The target is a bacterial DUF4258 domain-containing protein: MRLAGRHLTRDEIFGAVDSYEVIESYPDDKYLPSYLAWAAQGGGAFHVLFAIDIEADHVSVVTAYRPDASDWESDLKTRRRKS

The starting antibody Fv, numbered sequentially along each chain (H: for heavy, L: for light, no prefix for the target), is: VH: EVQLVQSGAEVKKPGSSVKVSCKASGGSINNYEYSWVRQAPGQGLEWMGGIIHRFGHVNYAQKFQGRVTITADESTSTAYMELSSLRSEDTAVYYCARLYHENSPEEEPSWGQGTLVTVSS VL: NFMLTQPHSVSESPGKTVTISCTRSSGSIGKVMVYWYQQRPGSAPTTVIYRNNNRPSGVPDRFSGSIDSSSNSASLTISGLKTEDEADYYCQSGDPSTETDVFGGGTKLTVL

The two are predicted to dock like this:
Amino acid sequence: MRLAGRHLTRDEIFGAVDSYEVIESYPDDKYLPSYLAWAAQGGGAFHVLFAIDIEADHVSVVTAYRPDASDWESDLKTRRRKS
Amino acid sequence: EVQLVQSGAEVKKPGSSVKVSCKASGGSINNYEYSWVRQAPGQGLEWMGGIIHRFGHVNYAQKFQGRVTITADESTSTAYMELSSLRSEDTAVYYCARLYHENSPEEEPSWGQGTLVTVSS
Amino acid sequence: NFMLTQPHSVSESPGKTVTISCTRSSGSIGKVMVYWYQQRPGSAPTTVIYRNNNRPSGVPDRFSGSIDSSSNSASLTISGLKTEDEADYYCQSGDPSTETDVFGGGTKLTVL
């Protein structure tokens, strides 16, 4: 079981903002349009799921986690295909 | 289609806990939101909470906060809902539902068959 | 915190059209997706509309969903009513700030 976001602090998440790269998009999310970003952290990376409330001019972090290499290619940006 | 198969009916005493399982046949649970919805006799549907396992993201209805725990086990493709401190008004049919897939938002919701939990002395 | 209000019951004759409303008490109905479920007595719910206006496989095209921003409501429309459409119908939508869901109170459809 992976524990998303539990090992990332607010400072770590927001400190990496300049490195954010959107790697998956969910414009038809049932709540708000949401986007999965890759973020650099030292020699590794973490992922941030964020949502955009255009009407409120607001962006919120839904969750953040360190990606599991079993689910992602070595760049940690491309989801591994199922066989 | 993926089937959601729930554990069998349970009879519980007030103050105890119940844990209902929901197995997704033929698929992984990682990319879906699995919701728990209950229906007391003669009443409407009531959302309890949901989990998106791959993000570790769980939300609960405020009414159940502190009494409900929703988890998932990828290795068995099974979601769980545990409700503690049971009262007679918790007597209901408990459904699991697959409501949303983050990578395939076109996918349709599907529902388990329901699990009757009866709380009586 | 919001509510979805549905009429308690509606009835109509076979072959006619019925519309079931779902009015949101706060926040915009158009901001978050709306789902519609059918439930026959003794059965689990089934989906008839997802994401505002999409039909699952096997649901006839006489079922349709719509959003009306001016009345802050969603609607389920069933044309060409058949006796098998007699069931309870629930709408569902969410609170985007808490990512929690709410069901409407349900509407009993009687086909006379």

All structures and effects described here come from computational prediction rather than measurement, so real binding may differ.

The first mutation is H:N31->D, in CDR-H1, where the asparagine only grazes the target's R79. What is the expected effect on binding? It is expected to enhance binding, and this mutant becomes the current lead. The aspartate has no stable partner. Elsewhere, H:L99 settles against K30 and L:K31 against D53, while H:E102 eases away from Y26 and L:P96 from Y31. A negative charge near R79 may help, but the contacts offer no clear explanation.

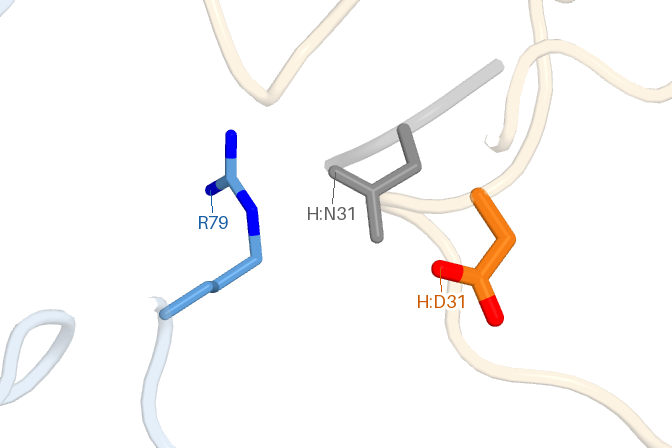
H:N31->D is shown near R79, with the old side chain gray, the new one orange and target residues blue. Dashes in these pictures mark polar contacts in a single prediction; a bond that most other predictions lack is treated as absent in the text.

In CDR-H3, H:H101 rests against Y26 and hydrogen-bonds to D29. How is binding affected by H:H101->F? Hardly at all, according to the prediction, so the histidine stays. Phenylalanine keeps the contact with Y26 but cannot form the hydrogen bond, and neighbouring H:E102 moves against Y26. Either the bond to D29 is worth little, or the added packing makes up for it.

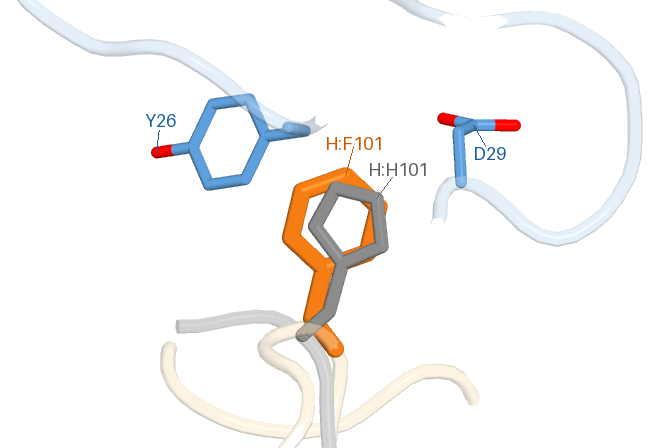
H:H101->F is shown with the target's Y26 and D29.

H:F55, in CDR-H2, lies against Y26, L36, L49 and Y65, a hydrophobic patch on the target's strands. How would you characterise the effect of H:F55->I? It is strongly unfavourable: predicted binding suffers badly, and the mutation is dropped. The mutant cannot be placed reliably on the target, so its contacts are unknown. Isoleucine is also hydrophobic, but its smaller, branched side chain probably cannot cover the patch as a flat ring does.

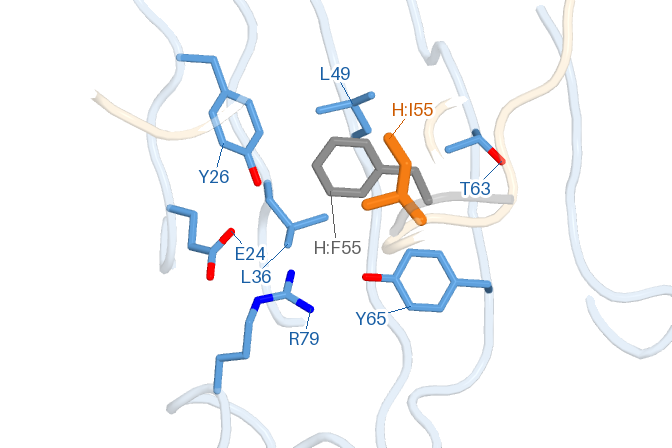
H:F55->I is shown among target residues including Y26, L36, L49 and Y65.

H:E102->D shortens an acidic CDR-H3 side chain that only brushes Y26 in the current lead. Does it improve recognition of the target? No, modelled recognition is essentially unaffected, and the glutamate is retained. Aspartate brushes Y26 just as lightly. With the charge preserved and so little contact at stake, the length seems to matter little.

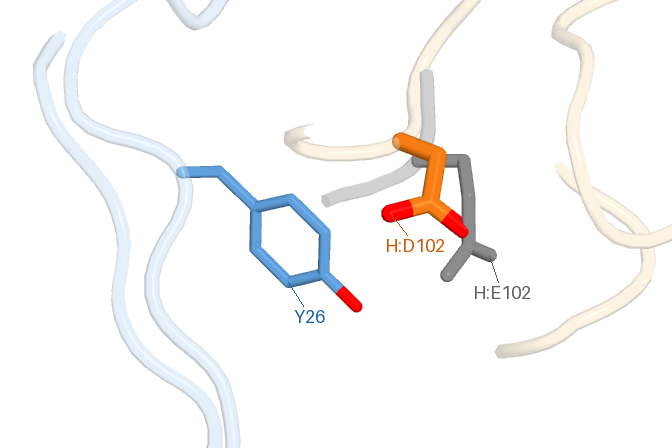
H:E102->D is shown beside the target's Y26.

The next mutant pairs L:S28->N with L:Y35->Q, both in CDR-L1. The serine has no lasting contact with the target, while the tyrosine lies against K30. Would you class the pair as affinity-enhancing, affinity-reducing or neutral? It is predicted to be affinity-reducing, and neither mutation is kept. No dependable bound arrangement emerges. Losing the aromatic surface beside K30 is the likelier cause, although the two mutations are not tested separately.

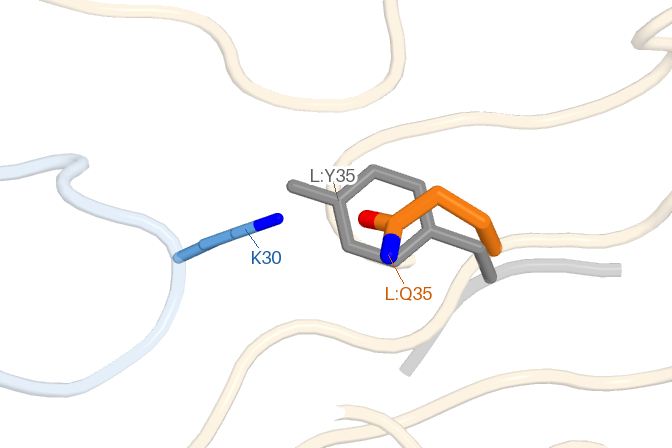
L:Y35->Q is shown with the target's K30.

In CDR-H2, H:R54 forms a salt bridge with E24, but it also presses against R79, another positive residue. Does H:R54->I reduce binding? No, it greatly increases predicted binding, and this mutant, which also carries H:D31, becomes the current lead. Isoleucine nestles against D71, W72 and R79. Nearby, H:N30 gains a hydrogen bond to D71 and a backbone hydrogen bond with R79, and H:D31 now forms a salt bridge with R79, although L:K31 loses its packing against D53. Replacing a repelling charge with a compact hydrophobic group probably lets both heavy-chain loops settle around R79, which outweighs the lost bridge to E24.

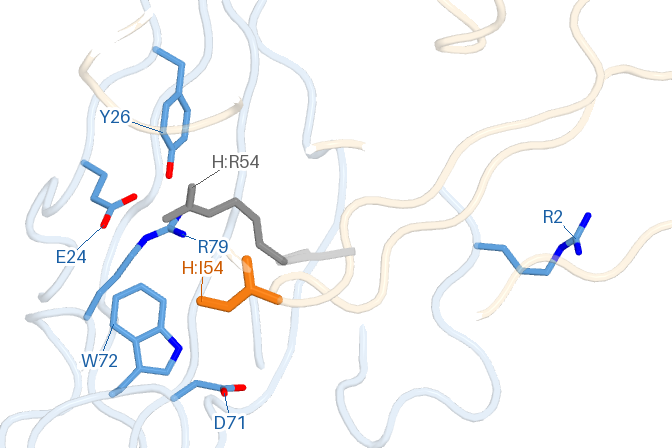
H:R54->I is shown among target residues including E24, D71, W72 and R79.

H:E33, in CDR-H1, forms a salt bridge with K30. What should we expect from H:E33->W? It is expected to diminish binding sharply, so the current lead stands. Tryptophan lies against K30 and Y31, but the salt bridge is gone, as is the backbone hydrogen bond between H:N30 and R79. Beyond removing the charge, the large ring probably pushes the loop out of position.

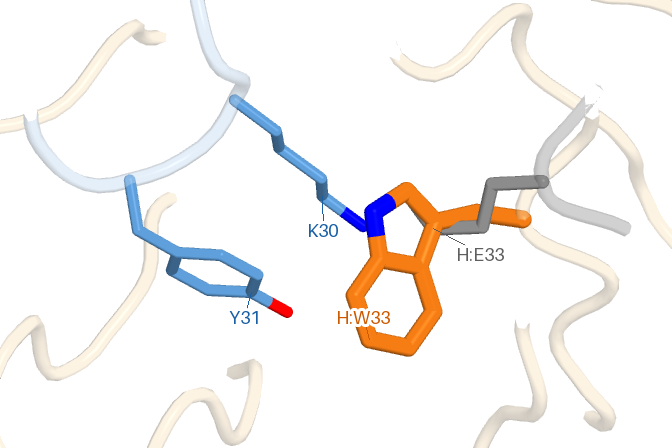
H:E33->W is shown with the target's K30 and Y31.

H:F55->W enlarges the ring that covers Y26, L36, L49 and Y65, and it comes with L:T100->I, at a CDR-L3 position that merely skims Y31. How does binding respond? Very negatively in the prediction, and both mutations are discarded. Tryptophan still reaches Y26, L49 and Y65 but misses L36, and H:H57 loses touch with V62. L:K31 regains its packing against D53, while the new isoleucine skims Y31 as the threonine does. A poor fit of the larger ring seems the best explanation, though the paired change leaves this unproven.

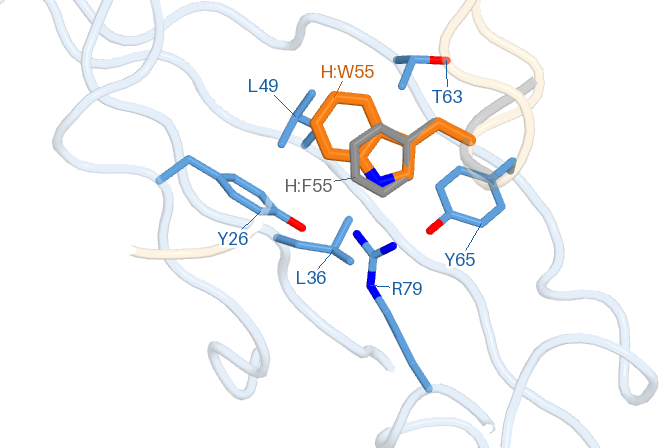
H:F55->W is shown among target residues including Y26, L36, L49 and Y65.

H:S28, in CDR-H1, makes only a glancing contact with K82. How would you describe the effect of H:S28->G? It is neutral: computed binding is about the same, and the serine stays. Glycine has no steady contact with the target, which suggests that the serine side chain contributes little at this edge of the interface.

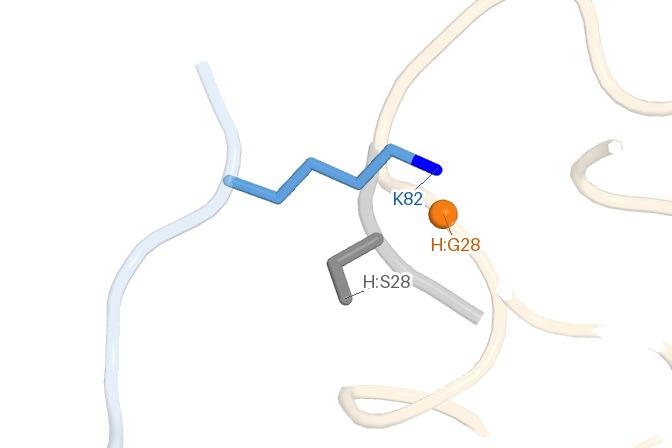
H:S28->G is shown near the target's K82.

Back in CDR-H2, H:I54 sits against D71, W72 and R79. Does H:I54->F confer better recognition? No, predicted recognition worsens, and isoleucine is kept. Phenylalanine touches the same residues, but H:N30 loses its hydrogen bond to D71 and H:H57 its contact with T63. The ring may take up too much room, holding neighbouring parts of the binder away from the surface.

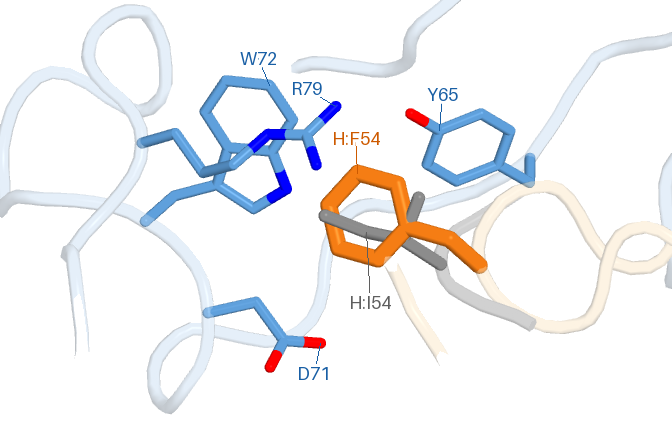
H:I54->F is shown with the target's Y65, D71, W72 and R79.

L:G94, in CDR-L3, is just within reach of Y31. Is L:G94->Y affinity-enhancing, affinity-reducing or neutral? It is modelled as strongly affinity-reducing and is not carried forward. The prediction gives no trustworthy placement of this mutant, so the cause is uncertain. There may be no space for a tyrosine beside the target's K30 and Y31, or the binder loop may need the backbone freedom of glycine.

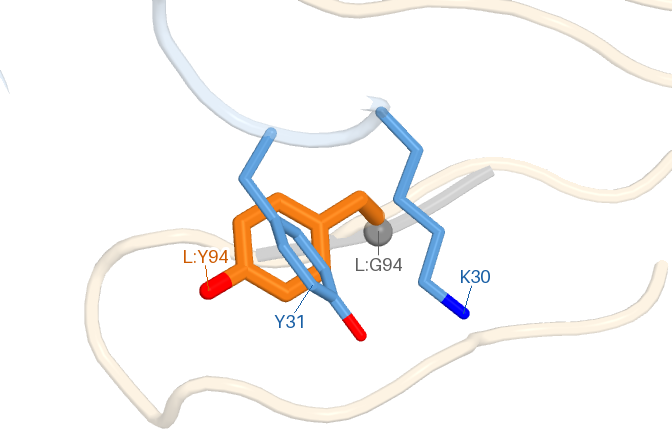
L:G94->Y is drawn on the current lead's pose, with the target's K30 and Y31.

In the same loop, L:T100->V swaps a hydroxyl for a methyl group on the residue that skims Y31. Does this weaken binding? No, predicted binding holds, and the current lead is unchanged. Valine has nearly the shape of threonine and makes the same faint contact, so the hydroxyl appears to do little for the interface.

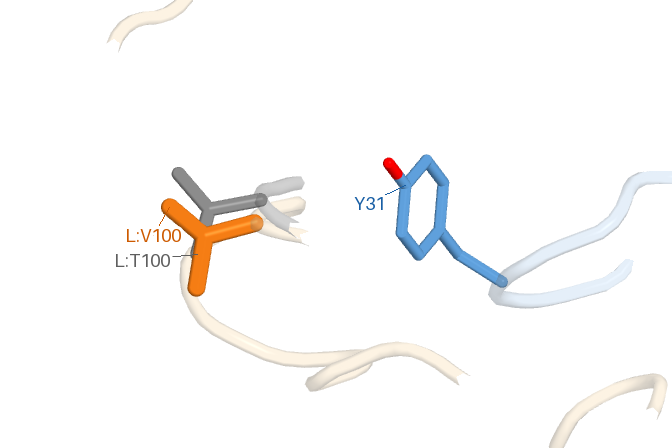
L:T100->V is shown beside the target's Y31.

Its neighbour L:D101 forms a salt bridge with K30, and both hydrogen-bonds to Y31 and rests against it. What is the likely effect of L:D101->V? It is expected to diminish binding greatly, so the aspartate remains. The modelled complex is too uncertain for new contacts to be read from it. Valine's side chain can supply neither the charge nor the hydrogen bond, which probably removes an important anchor for this target loop.

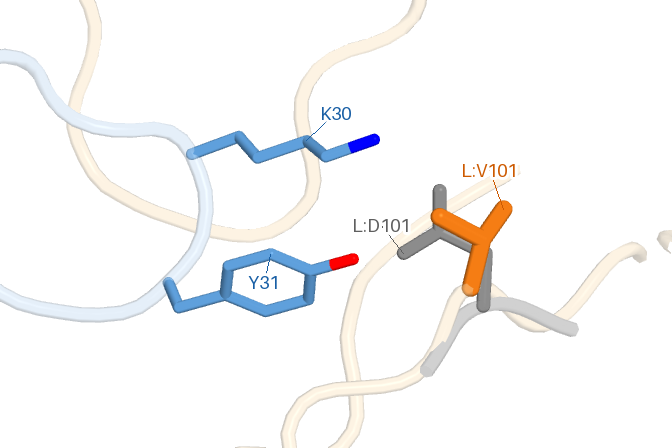
L:D101->V is drawn on the current lead's pose, with the target's K30 and Y31.

H:I54->V trims a carbon from the CDR-H2 side chain that meets D71, W72 and R79. How is binding affected? It isn't, really, as far as the prediction shows, and isoleucine stays. Valine keeps the packing against W72, gives up that against D71 and R79, and makes a backbone hydrogen bond with R2. Taken with the arginine and phenylalanine results, this suggests that the site suits a compact, uncharged, branched residue.

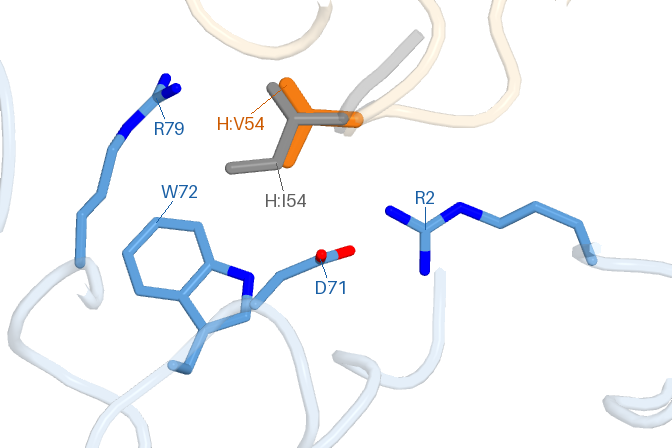
H:I54->V is shown with the target's R2, D71, W72 and R79.

Another mutant combines H:H57->L in CDR-H2 with L:E99->R in CDR-L3. The histidine lies against V62 and T63. The glutamate touches Y31 and V62 and makes a backbone hydrogen bond with Y31, while sitting close to the similarly charged D29. How would you characterise their joint effect? It is favourable: predicted binding improves, and the double mutant becomes the current lead. Leucine keeps the contacts with V62 and T63. Arginine preserves those with Y31 and V62 and adds a salt bridge with D29. Turning repulsion into attraction is a plausible reason, but leucine may also suit the nonpolar V62, and neither mutation can be credited alone.

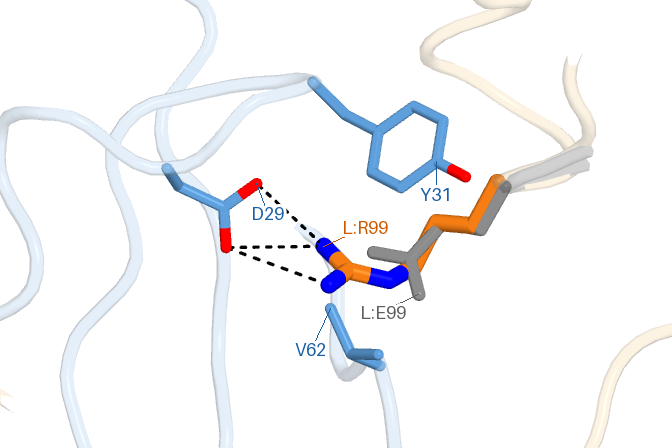
L:E99->R is shown with the target's D29, Y31 and V62.

H:E33->Q removes the charge from the CDR-H1 residue that pairs with K30, and H:N103->T alters a CDR-H3 residue in light contact with S25 and Y26. Do they improve recognition? No, computed recognition is about the same, and neither is adopted. Glutamine only grazes K30 and Y31, and threonine grazes S25. Unless the threonine compensates, this salt bridge seems dispensable, which points to bulk as the main problem with tryptophan at H:33.

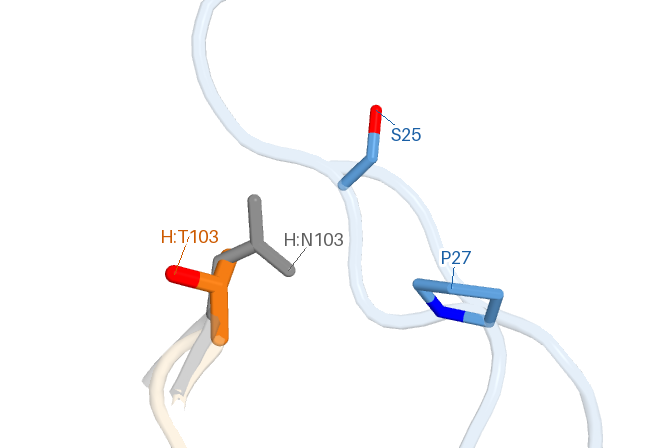
H:N103->T is shown with the target's S25 and P27.

The best design overall carries H:N31->D, H:R54->I, H:H57->L and L:E99->R. It has a confidently modelled interface and is predicted to bind far better than the starting antibody.

Its sequence is: VH: EVQLVQSGAEVKKPGSSVKVSCKASGGSINDYEYSWVRQAPGQGLEWMGGIIHIFGLVNYAQKFQGRVTITADESTSTAYMELSSLRSEDTAVYYCARLYHENSPEEEPSWGQGTLVTVSS VL: NFMLTQPHSVSESPGKTVTISCTRSSGSIGKVMVYWYQQRPGSAPTTVIYRNNNRPSGVPDRFSGSIDSSSNSASLTISGLKTEDEADYYCQSGDPSTRTDVFGGGTKLTVL

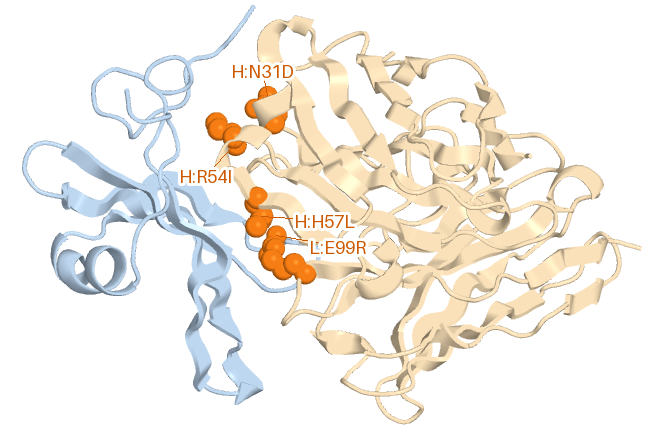
The whole final complex is shown with the target pale blue, the binder pale orange and the side chains that differ from the start as orange spheres.

Against this target, the predictions favour hydrophobic side chains of the proper size in CDR-H2. Phenylalanine at H:55 covers Y26, L36, L49 and Y65, and mutants carrying isoleucine or tryptophan there fare much worse. Isoleucine or valine at H:54 fits beside W72, and leucine at H:57 sits well on V62 and T63. Next to these, H:N30 and an aspartate at H:31 supply polar partners, the first for D71 and R79 and the second for R79 and R81.

For the target loop from D28 to L32, the predictions favour keeping aspartate at L:101 to hold K30 and Y31, glycine at L:94 and probably tyrosine at L:35, with arginine at L:99 as a likely match for D29. They tolerate modest changes at H:28, H:101, H:102 and L:100 but show no gain from them. They argue against placing a positive charge beside R79, replacing L:D101 with a nonpolar residue, or crowding H:33, H:54 or L:94 with an aromatic ring.